# Reading a nanobody interface, mutation by mutation

The target is a putative polyhydroxyalkanoate system protein from Parvularcula: MARPVTVTISHEHSKEEARRRLDEGIGKLTSQFGSLAKVKHDWRGDTLDFKVRAMMQSVNGNIDVFDDYVRITVVLPDLLAGMAEKVTNNIQKQGQILLEKK

The starting binder is a 126-residue nanobody: QVQLQESGGGLVQAGGSLRLSCAASGNTFVVEDMGWYRQAPGKERELVASITILGIALYADSVKGRFTISRDNAKNTVYLQMNSLKPEDTAVYYCAAEYYYPDDDTASDNDDNIYWGQGTQVTVSS

Here is the predicted structure of the unmutated complex.
Amino acid sequence: MARPVTVTISHEHSKEEARRRLDEGIGKLTSQFGSLAKVKHDWRGDTLDFKVRAMMQSVNGNIDVFDDYVRITVVLPDLLAGMAEKVTNNIQKQGQILLEKK
Amino acid sequence: QVQLQESGGGLVQAGGSLRLSCAASGNTFVVEDMGWYRQAPGKERELVASITILGIALYADSVKGRFTISRDNAKNTVYLQMNSLKPEDTAVYYCAAEYYYPDDDTASDNDDNIYWGQGTQVTVSS
Repeated sequence: MARPVTVTISHEHSKEEARRRLDEGIGKLTSQFGSLAKVKHDWRGDTLDFKVRAMMQSVNGNIDVFDDYVRITVVLPDLLAGMAEKVTNNIQKQGQILLEKK
Repeated sequence: QVQLQESGGGLVQAGGSLRLSCAASGNTFVVEDMGWYRQAPGKERELVASITILGIALYADSVKGRFTISRDNAKNTVYLQMNSLKPEDTAVYYCAAEYYYPDDDTASDNDDNIYWGQGTQVTVSS
């Protein structure tokens, strides 16, 4: 049974800048993983839909961008459901770094 | 157009070992991850083990420490060494190969890009 993980991260950017940073971040992940994992993404208005495929597992998710926060939802497959707390913590940490005001 | 041919199934007593092999043929350049699934009667097909082209493996919890997946990229062949077999390992084992075509880069829904073998029966008697 798949387990969704939802994380909210505040930001102080414009919506457009937040989207640019998220798009850049997902692009770096695509480049870093190469043949180990396939990362696909697509913008749907202010929502970034993404899928990560590796080792015959799919992790689907989306990022909703609002004026002062983003909401990240990740659906973990059953084999990875026990990692939900680690995934939550890592998303919170990496998202805060990506969306820091600088 | 990738064909998968499994071999190595059969009947074995509990505690015994079997080695499954699966050779891929055809347009194997598109093949990325390979793996083994199994399906017991009345149950859903489940992943047993998968392995990337770089040799990174993932195992179901129920087989960790007993099963080892490996692959020979030059032969386009994946193996499953099954040790310490238990009656609950009885199932049809299916070879699977995931393929990638570069023009499929959207995050829209399904990715049923898997070729399947016909399956090989493994029966573990107590």

The site has two kinds of surface. Target strands carry the positively charged K38, K40, K51 and R53, while M55, M56 and L79 form a hydrophobic patch on loops, and S35 and L36 lie in a helix. The binder's CDR3 loop meets the strands, and residues from its framework and all three CDRs surround the methionines.

All structures and binding effects here are computed estimates, awaiting experimental confirmation. Numbering runs sequentially along each chain, without an antibody scheme, and every mutation is in the binder.

## Step 1. Positions 106 and 107

Q: What do T106V and A107N, neighbours in CDR3, do to the starting design?

A: They are predicted to be tolerated, and the start remains the running best. V106 settles against target K40 and H41, but N107 loses alanine's contacts with target K40, H41 and F50. The salt bridge from binder E32 to target K38 also goes. Gains and losses may cancel.

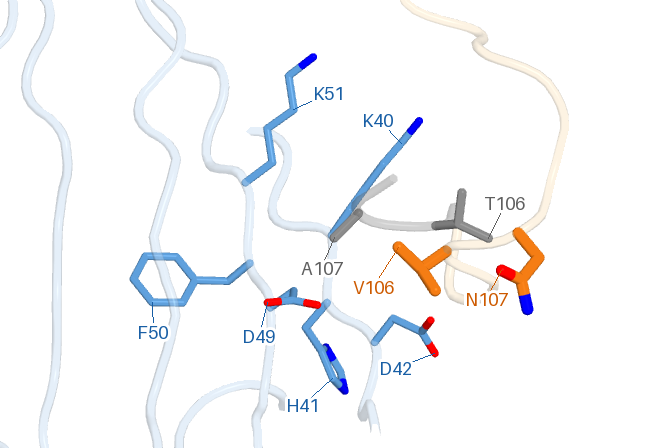
T106V and A107N near target K40, H41 and F50, with old side chains gray, new ones orange and target residues blue. The close-ups each come from a single predicted structure, whose polar contacts are dashed; the text counts only contacts that most of the models share.

## Step 2. Positions 32 and 100

Q: How about E32S in CDR1 with Y100D in CDR3?

A: The predicted effect is negative, so neither is kept. Both original residues engage target K38, E32 by charge and Y100 by packing. The variant cannot be placed reliably, but aspartate may be a poor substitute for the ring.

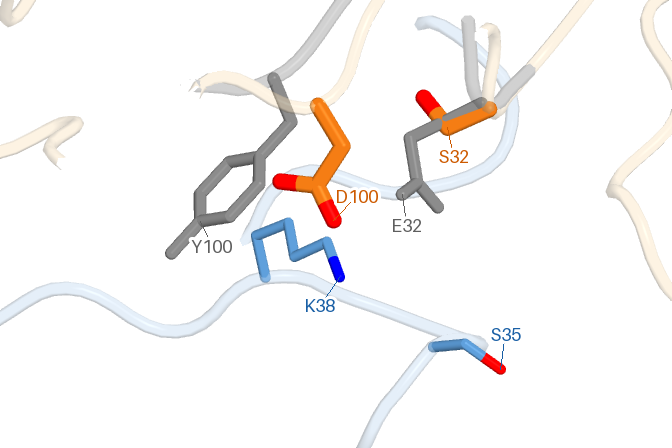
E32S and Y100D, overlaid on the earlier pose, near target S35 and K38.

## Step 3. Positions 107 and 110

Q: What follows from A107E and N110W in CDR3?

A: Predicted binding hardly moves, and the running best stays. N110 only grazes target K51, whereas tryptophan lies against target K38, K40, K51 and R53. Meanwhile E107 gives up alanine's packing, which may offset that gain.

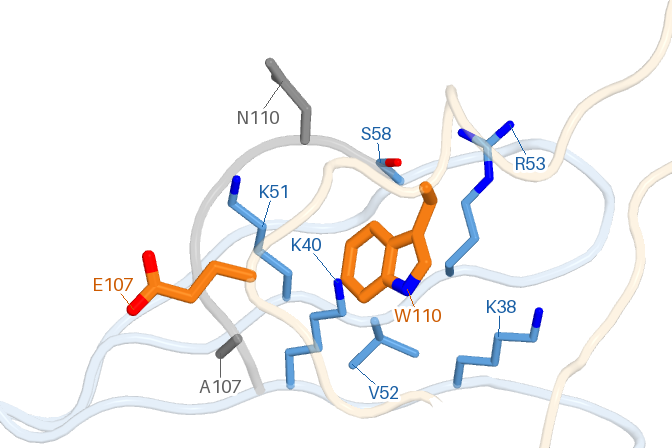
A107E and N110W near target K38, K40, K51 and R53, with the old binder overlaid on the new pose.

## Step 4. Positions 106 and 107

Q: Suppose CDR3 takes T106K and A107L?

A: This is predicted to be advantageous, and both enter the running best. K106 only brushes the target. L107 keeps alanine's partners, reaches target D42, D49 and K51, and hydrogen-bonds to D42 through its own backbone. Leucine's reach may explain the gain, though it is not tested alone. Binder E32 trades its salt bridge for contact with target S35.

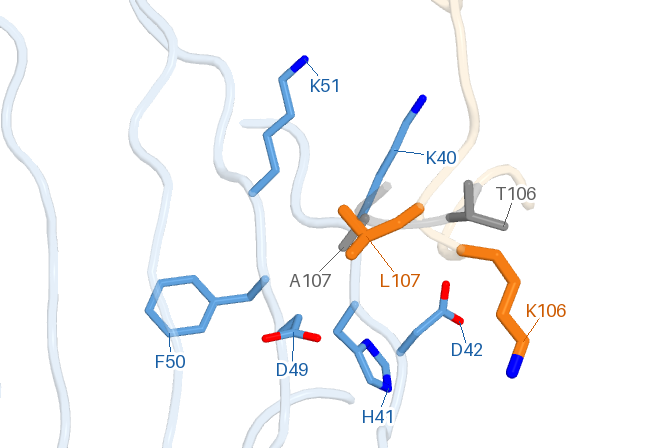
T106K and A107L beside target K40, H41, D42, D49, F50 and K51.

## Step 5. Positions 52 and 98

Q: What happens with T52L in CDR2 and E98A in CDR3?

A: By the model, binding becomes far less likely, and both are dropped. T52 rests on target M55, and E98 forms a salt bridge with target R53. No dependable pose emerges, but alanine cannot supply that charge pair, a plausible cause.

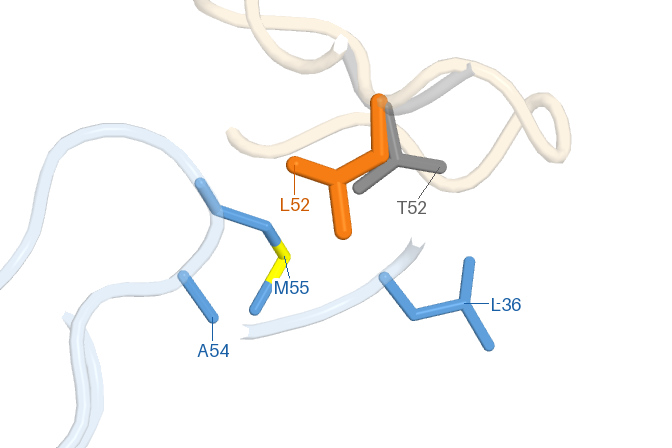
T52L, overlaid on the earlier pose, near target L36, A54 and M55.

## Step 6. Positions 98 and 107

Q: How does CDR3 respond to E98K with L107Y?

A: The pair is predicted to be severely damaging and is discarded. With the pose uncertain, we can only infer why: lysine may repel target R53, and tyrosine may be too bulky for leucine's place on the strands.

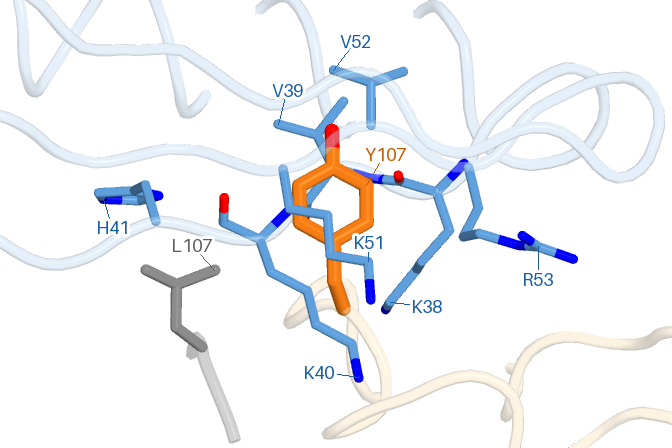
L107Y, overlaid on the earlier pose, near target K40, H41 and K51.

## Step 7. Positions 58 and 107

Q: And L58V in CDR2 with L107F in CDR3?

A: The predicted effect is strongly negative, so both leucines stay. L58 lies against target M55, Q57, L79 and L80. Valine may fall short of these, or phenylalanine may fit the strands poorly, but there is no trustworthy structure to check.

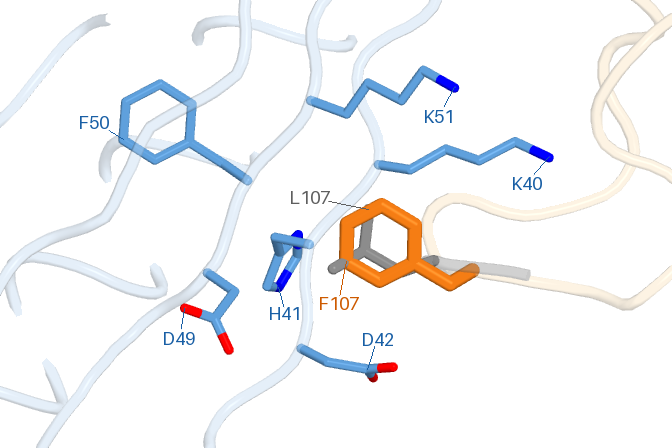
L107F near target K40, H41, D42 and F50.

## Step 8. Positions 58 and 98

Q: What would you expect from L58T in CDR2 and E98I in CDR3?

A: This variant is much less likely to bind, by the model, and is set aside. Its placement is unresolved. Threonine offers less hydrophobic surface to target M55 and L79, and isoleucine cannot pair with the charge of target R53; either could matter.

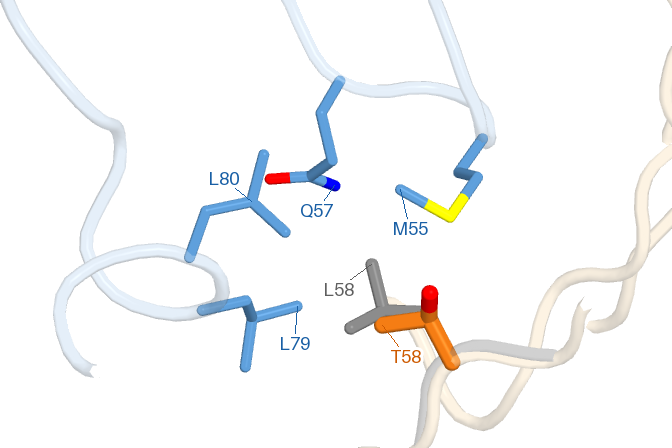
L58T, overlaid on the earlier pose, near target M55, Q57, L79 and L80.

## Step 9. Positions 33 and 52

Q: What comes of D33V in CDR1 with T52N in CDR2?

A: The predicted effect is positive, and both are carried forward. D33 hydrogen-bonds to the backbone of target M55 and touches M56. Valine gives up that bond but packs against both methionines, while N52 retains threonine's contact with target M55. A nonpolar side chain may suit this patch better than a charge. Farther away, binder D111 gains a backbone hydrogen bond to target K40, and binder D112 a salt bridge to target K51.

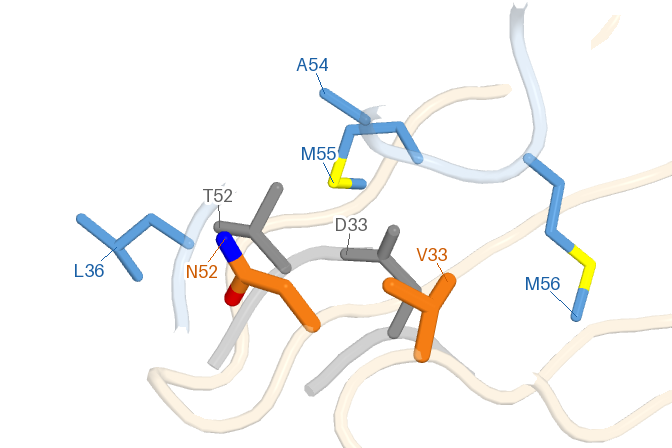
D33V and T52N beside target M55 and M56.

## Step 10. Positions 58 and 110

Q: Where do L58D in CDR2 and N110E in CDR3 lead?

A: They are predicted to be highly damaging, and neither stays. The model finds no convincing pose. N110 has little contact to lose, so suspicion falls on putting a charge beside hydrophobic target M55 and L79.

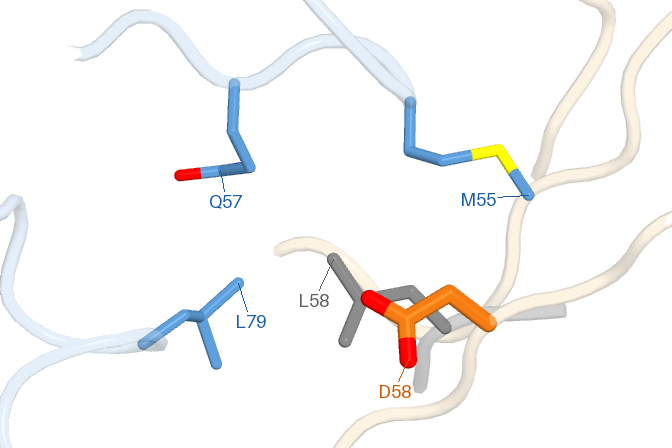
L58D near target M55, Q57 and L79.

## Step 11. Positions 100 and 108

Q: What if CDR3 carries Y100S and S108D?

A: Predicted binding falls sharply, leaving the running best unchanged. Y100 touches target S35, A37 and K38 and hydrogen-bonds to the backbone of target R53; serine holds no lasting contact. S108 makes a backbone hydrogen bond to target D42, whereas D108 brings a like charge close to it. Lost packing and repulsion may both contribute.

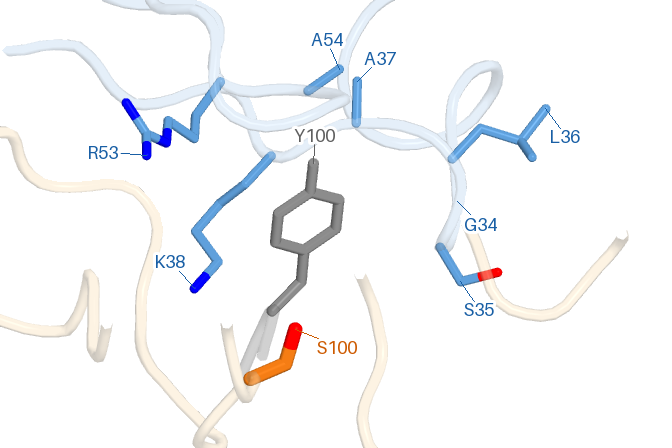
Y100S near target S35, A37, K38 and R53.

## Step 12. Positions 58 and 107

Q: How do two aromatic rings fare, L58F in CDR2 and L107F in CDR3?

A: The model makes binding far less likely, and the leucines remain. F58 keeps leucine's partners and adds target L80. F107 exchanges target H41 for K51, and binder D111 loses its bond to target K40. These modest shifts do not explain so large a drop.

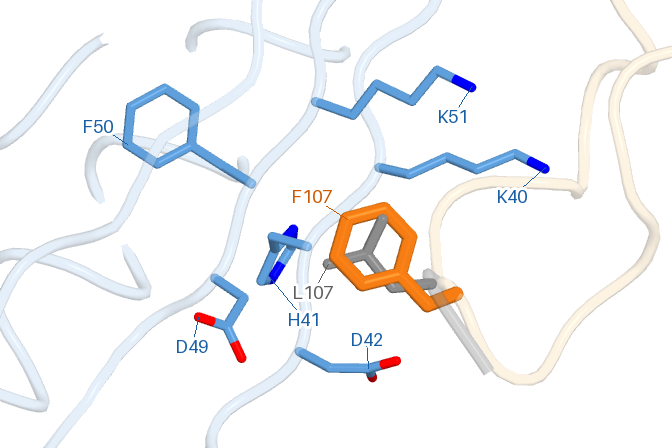
L107F beside target K40, H41, D42, F50 and K51.

## Step 13. Positions 50 and 105

Q: What is the effect of S50W in CDR2 with D105L in CDR3?

A: It is predicted to be very damaging, so both are rejected. Small S50 sits against target M55 and M56, hydrogen-bonding to the M55 backbone, and D105 pairs backbone to backbone with target H41. The new arrangement is uncertain, but tryptophan may crowd the methionines.

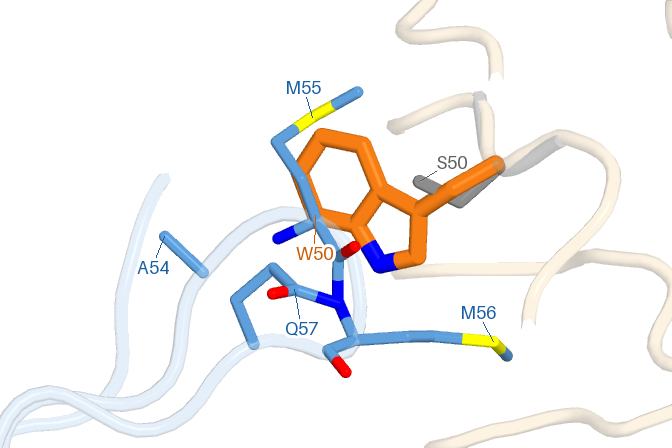
S50W, overlaid on the earlier pose, near target M55 and M56.

## Step 14. Positions 100 and 105

Q: What about Y100R and D105N in CDR3?

A: The predicted effect is negative, and the running best holds. N105 keeps the backbone bond to target H41. R100 still touches target S35 and K38, but loses target A37 and the bond to target R53. Its positive charge may also be unwelcome on this basic surface.

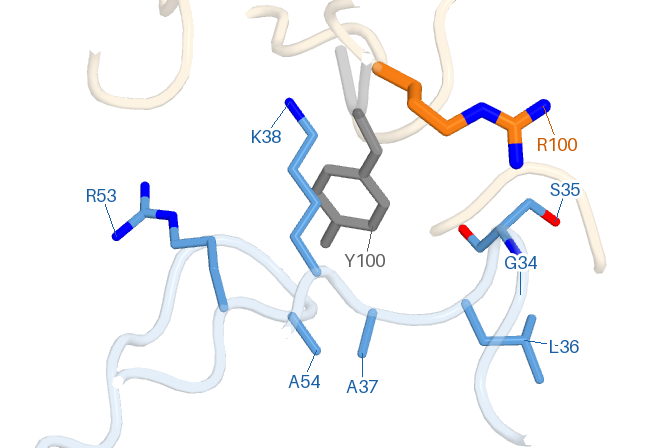
Y100R beside target S35, A37, K38 and R53.

## Step 15. Positions 50 and 105

Q: How does the design take S50P in CDR2 and D105F in CDR3?

A: It is less likely to bind, by the model, so neither is adopted. F105 preserves the backbone bond to target H41 and reaches target T30. P50 still touches both target methionines but lacks serine's hydrogen bond to M55, which may be the costlier change.

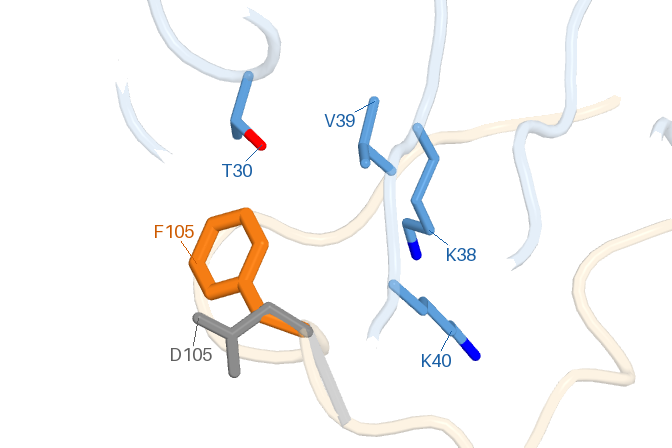
D105F near target T30, K38, V39 and K40.

## Step 16. Positions 33 and 96

Q: What results from V33A in CDR1 and A96M in CDR3?

A: A large negative effect is predicted, and both are left behind. A33 scarcely reaches target M55 and M56, while M96, like the alanine it replaces, touches M56. Binder Y100 shifts its hydrogen bond from the backbone of target R53 to that of M55. Redistributing bulk around the methionines may disturb the fit.

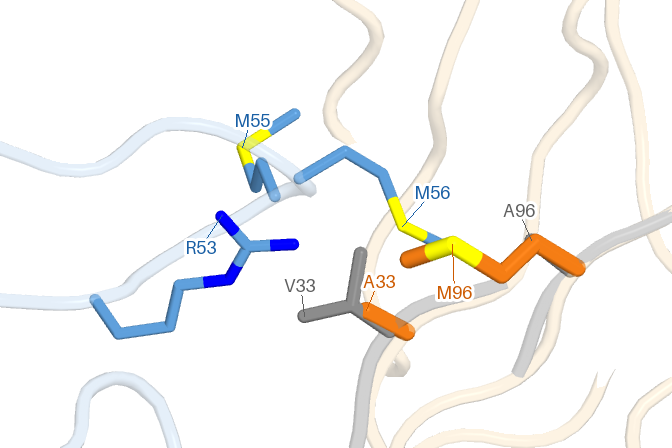
V33A and A96M near target R53, M55 and M56.

## Step 17. Positions 32 and 105

Q: What do E32N in CDR1 and D105T in CDR3 bring?

A: They are predicted to be advantageous and join the running best. Where E32 rests against target S35, N32 hydrogen-bonds to its backbone. T105 keeps the backbone bond to target H41. Binder I53 gains contact with target S35 and L36, and binder Y100 with L36. A closer fit to the helix may explain the gain, though neither mutation is isolated.

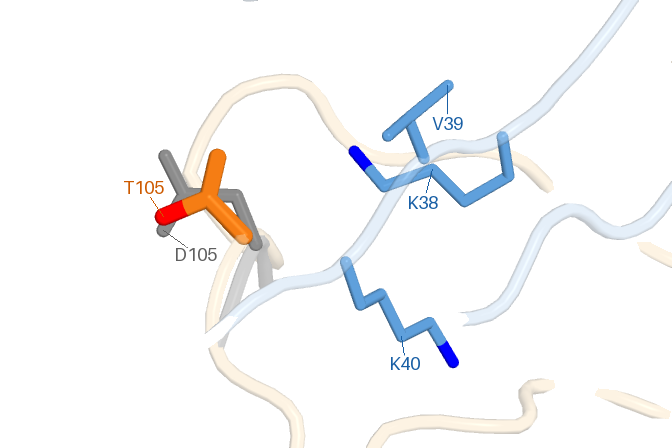
D105T beside target K38, V39 and K40.

## What this target wants

The best design overall carries E32N, D33V, T52N, D105T, T106K and A107L. Its interface is confidently modelled, and it is predicted to be far more likely to bind than the start.

Its sequence is: QVQLQESGGGLVQAGGSLRLSCAASGNTFVVNVMGWYRQAPGKERELVASINILGIALYADSVKGRFTISRDNAKNTVYLQMNSLKPEDTAVYYCAAEYYYPDDTKLSDNDDNIYWGQGTQVTVSS

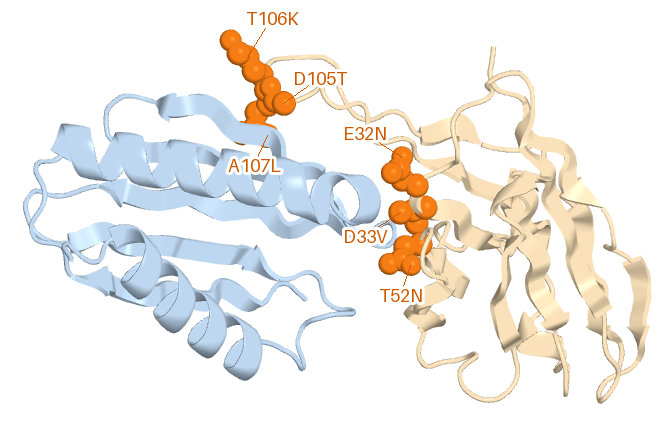
The final complex, with the target pale blue, the binder pale orange and side chains that differ from the start as orange spheres.

Because the mutations come in pairs, preferences at single positions remain inferences. Around target M55 and M56, the predictions favor close, mostly nonpolar packing from binder V33, Y37, L47, L58 and A96, with N52 alongside and a small hydrogen-bonding serine at position 50.

At the helix, they favor a neutral polar binder N32 bonding to target S35, with binder I53, L54 and the aromatic Y100 packed against target L36.

Along the strands, they favor leucine at binder position 107, backbone hydrogen bonds from CDR3, and acidic side chains facing basic ones: binder E98 with target R53, binder D104 with target K40, and binder D112 with target K40 and K51.

The predictions disfavor variants that replace binder S50, L58, E98 or Y100, put an aromatic ring at 107, shrink 33 while enlarging 96, or place an acid at 108 beside target D42. Extra contact alone does not ensure a better prediction; size, shape and charge appear to matter at each position.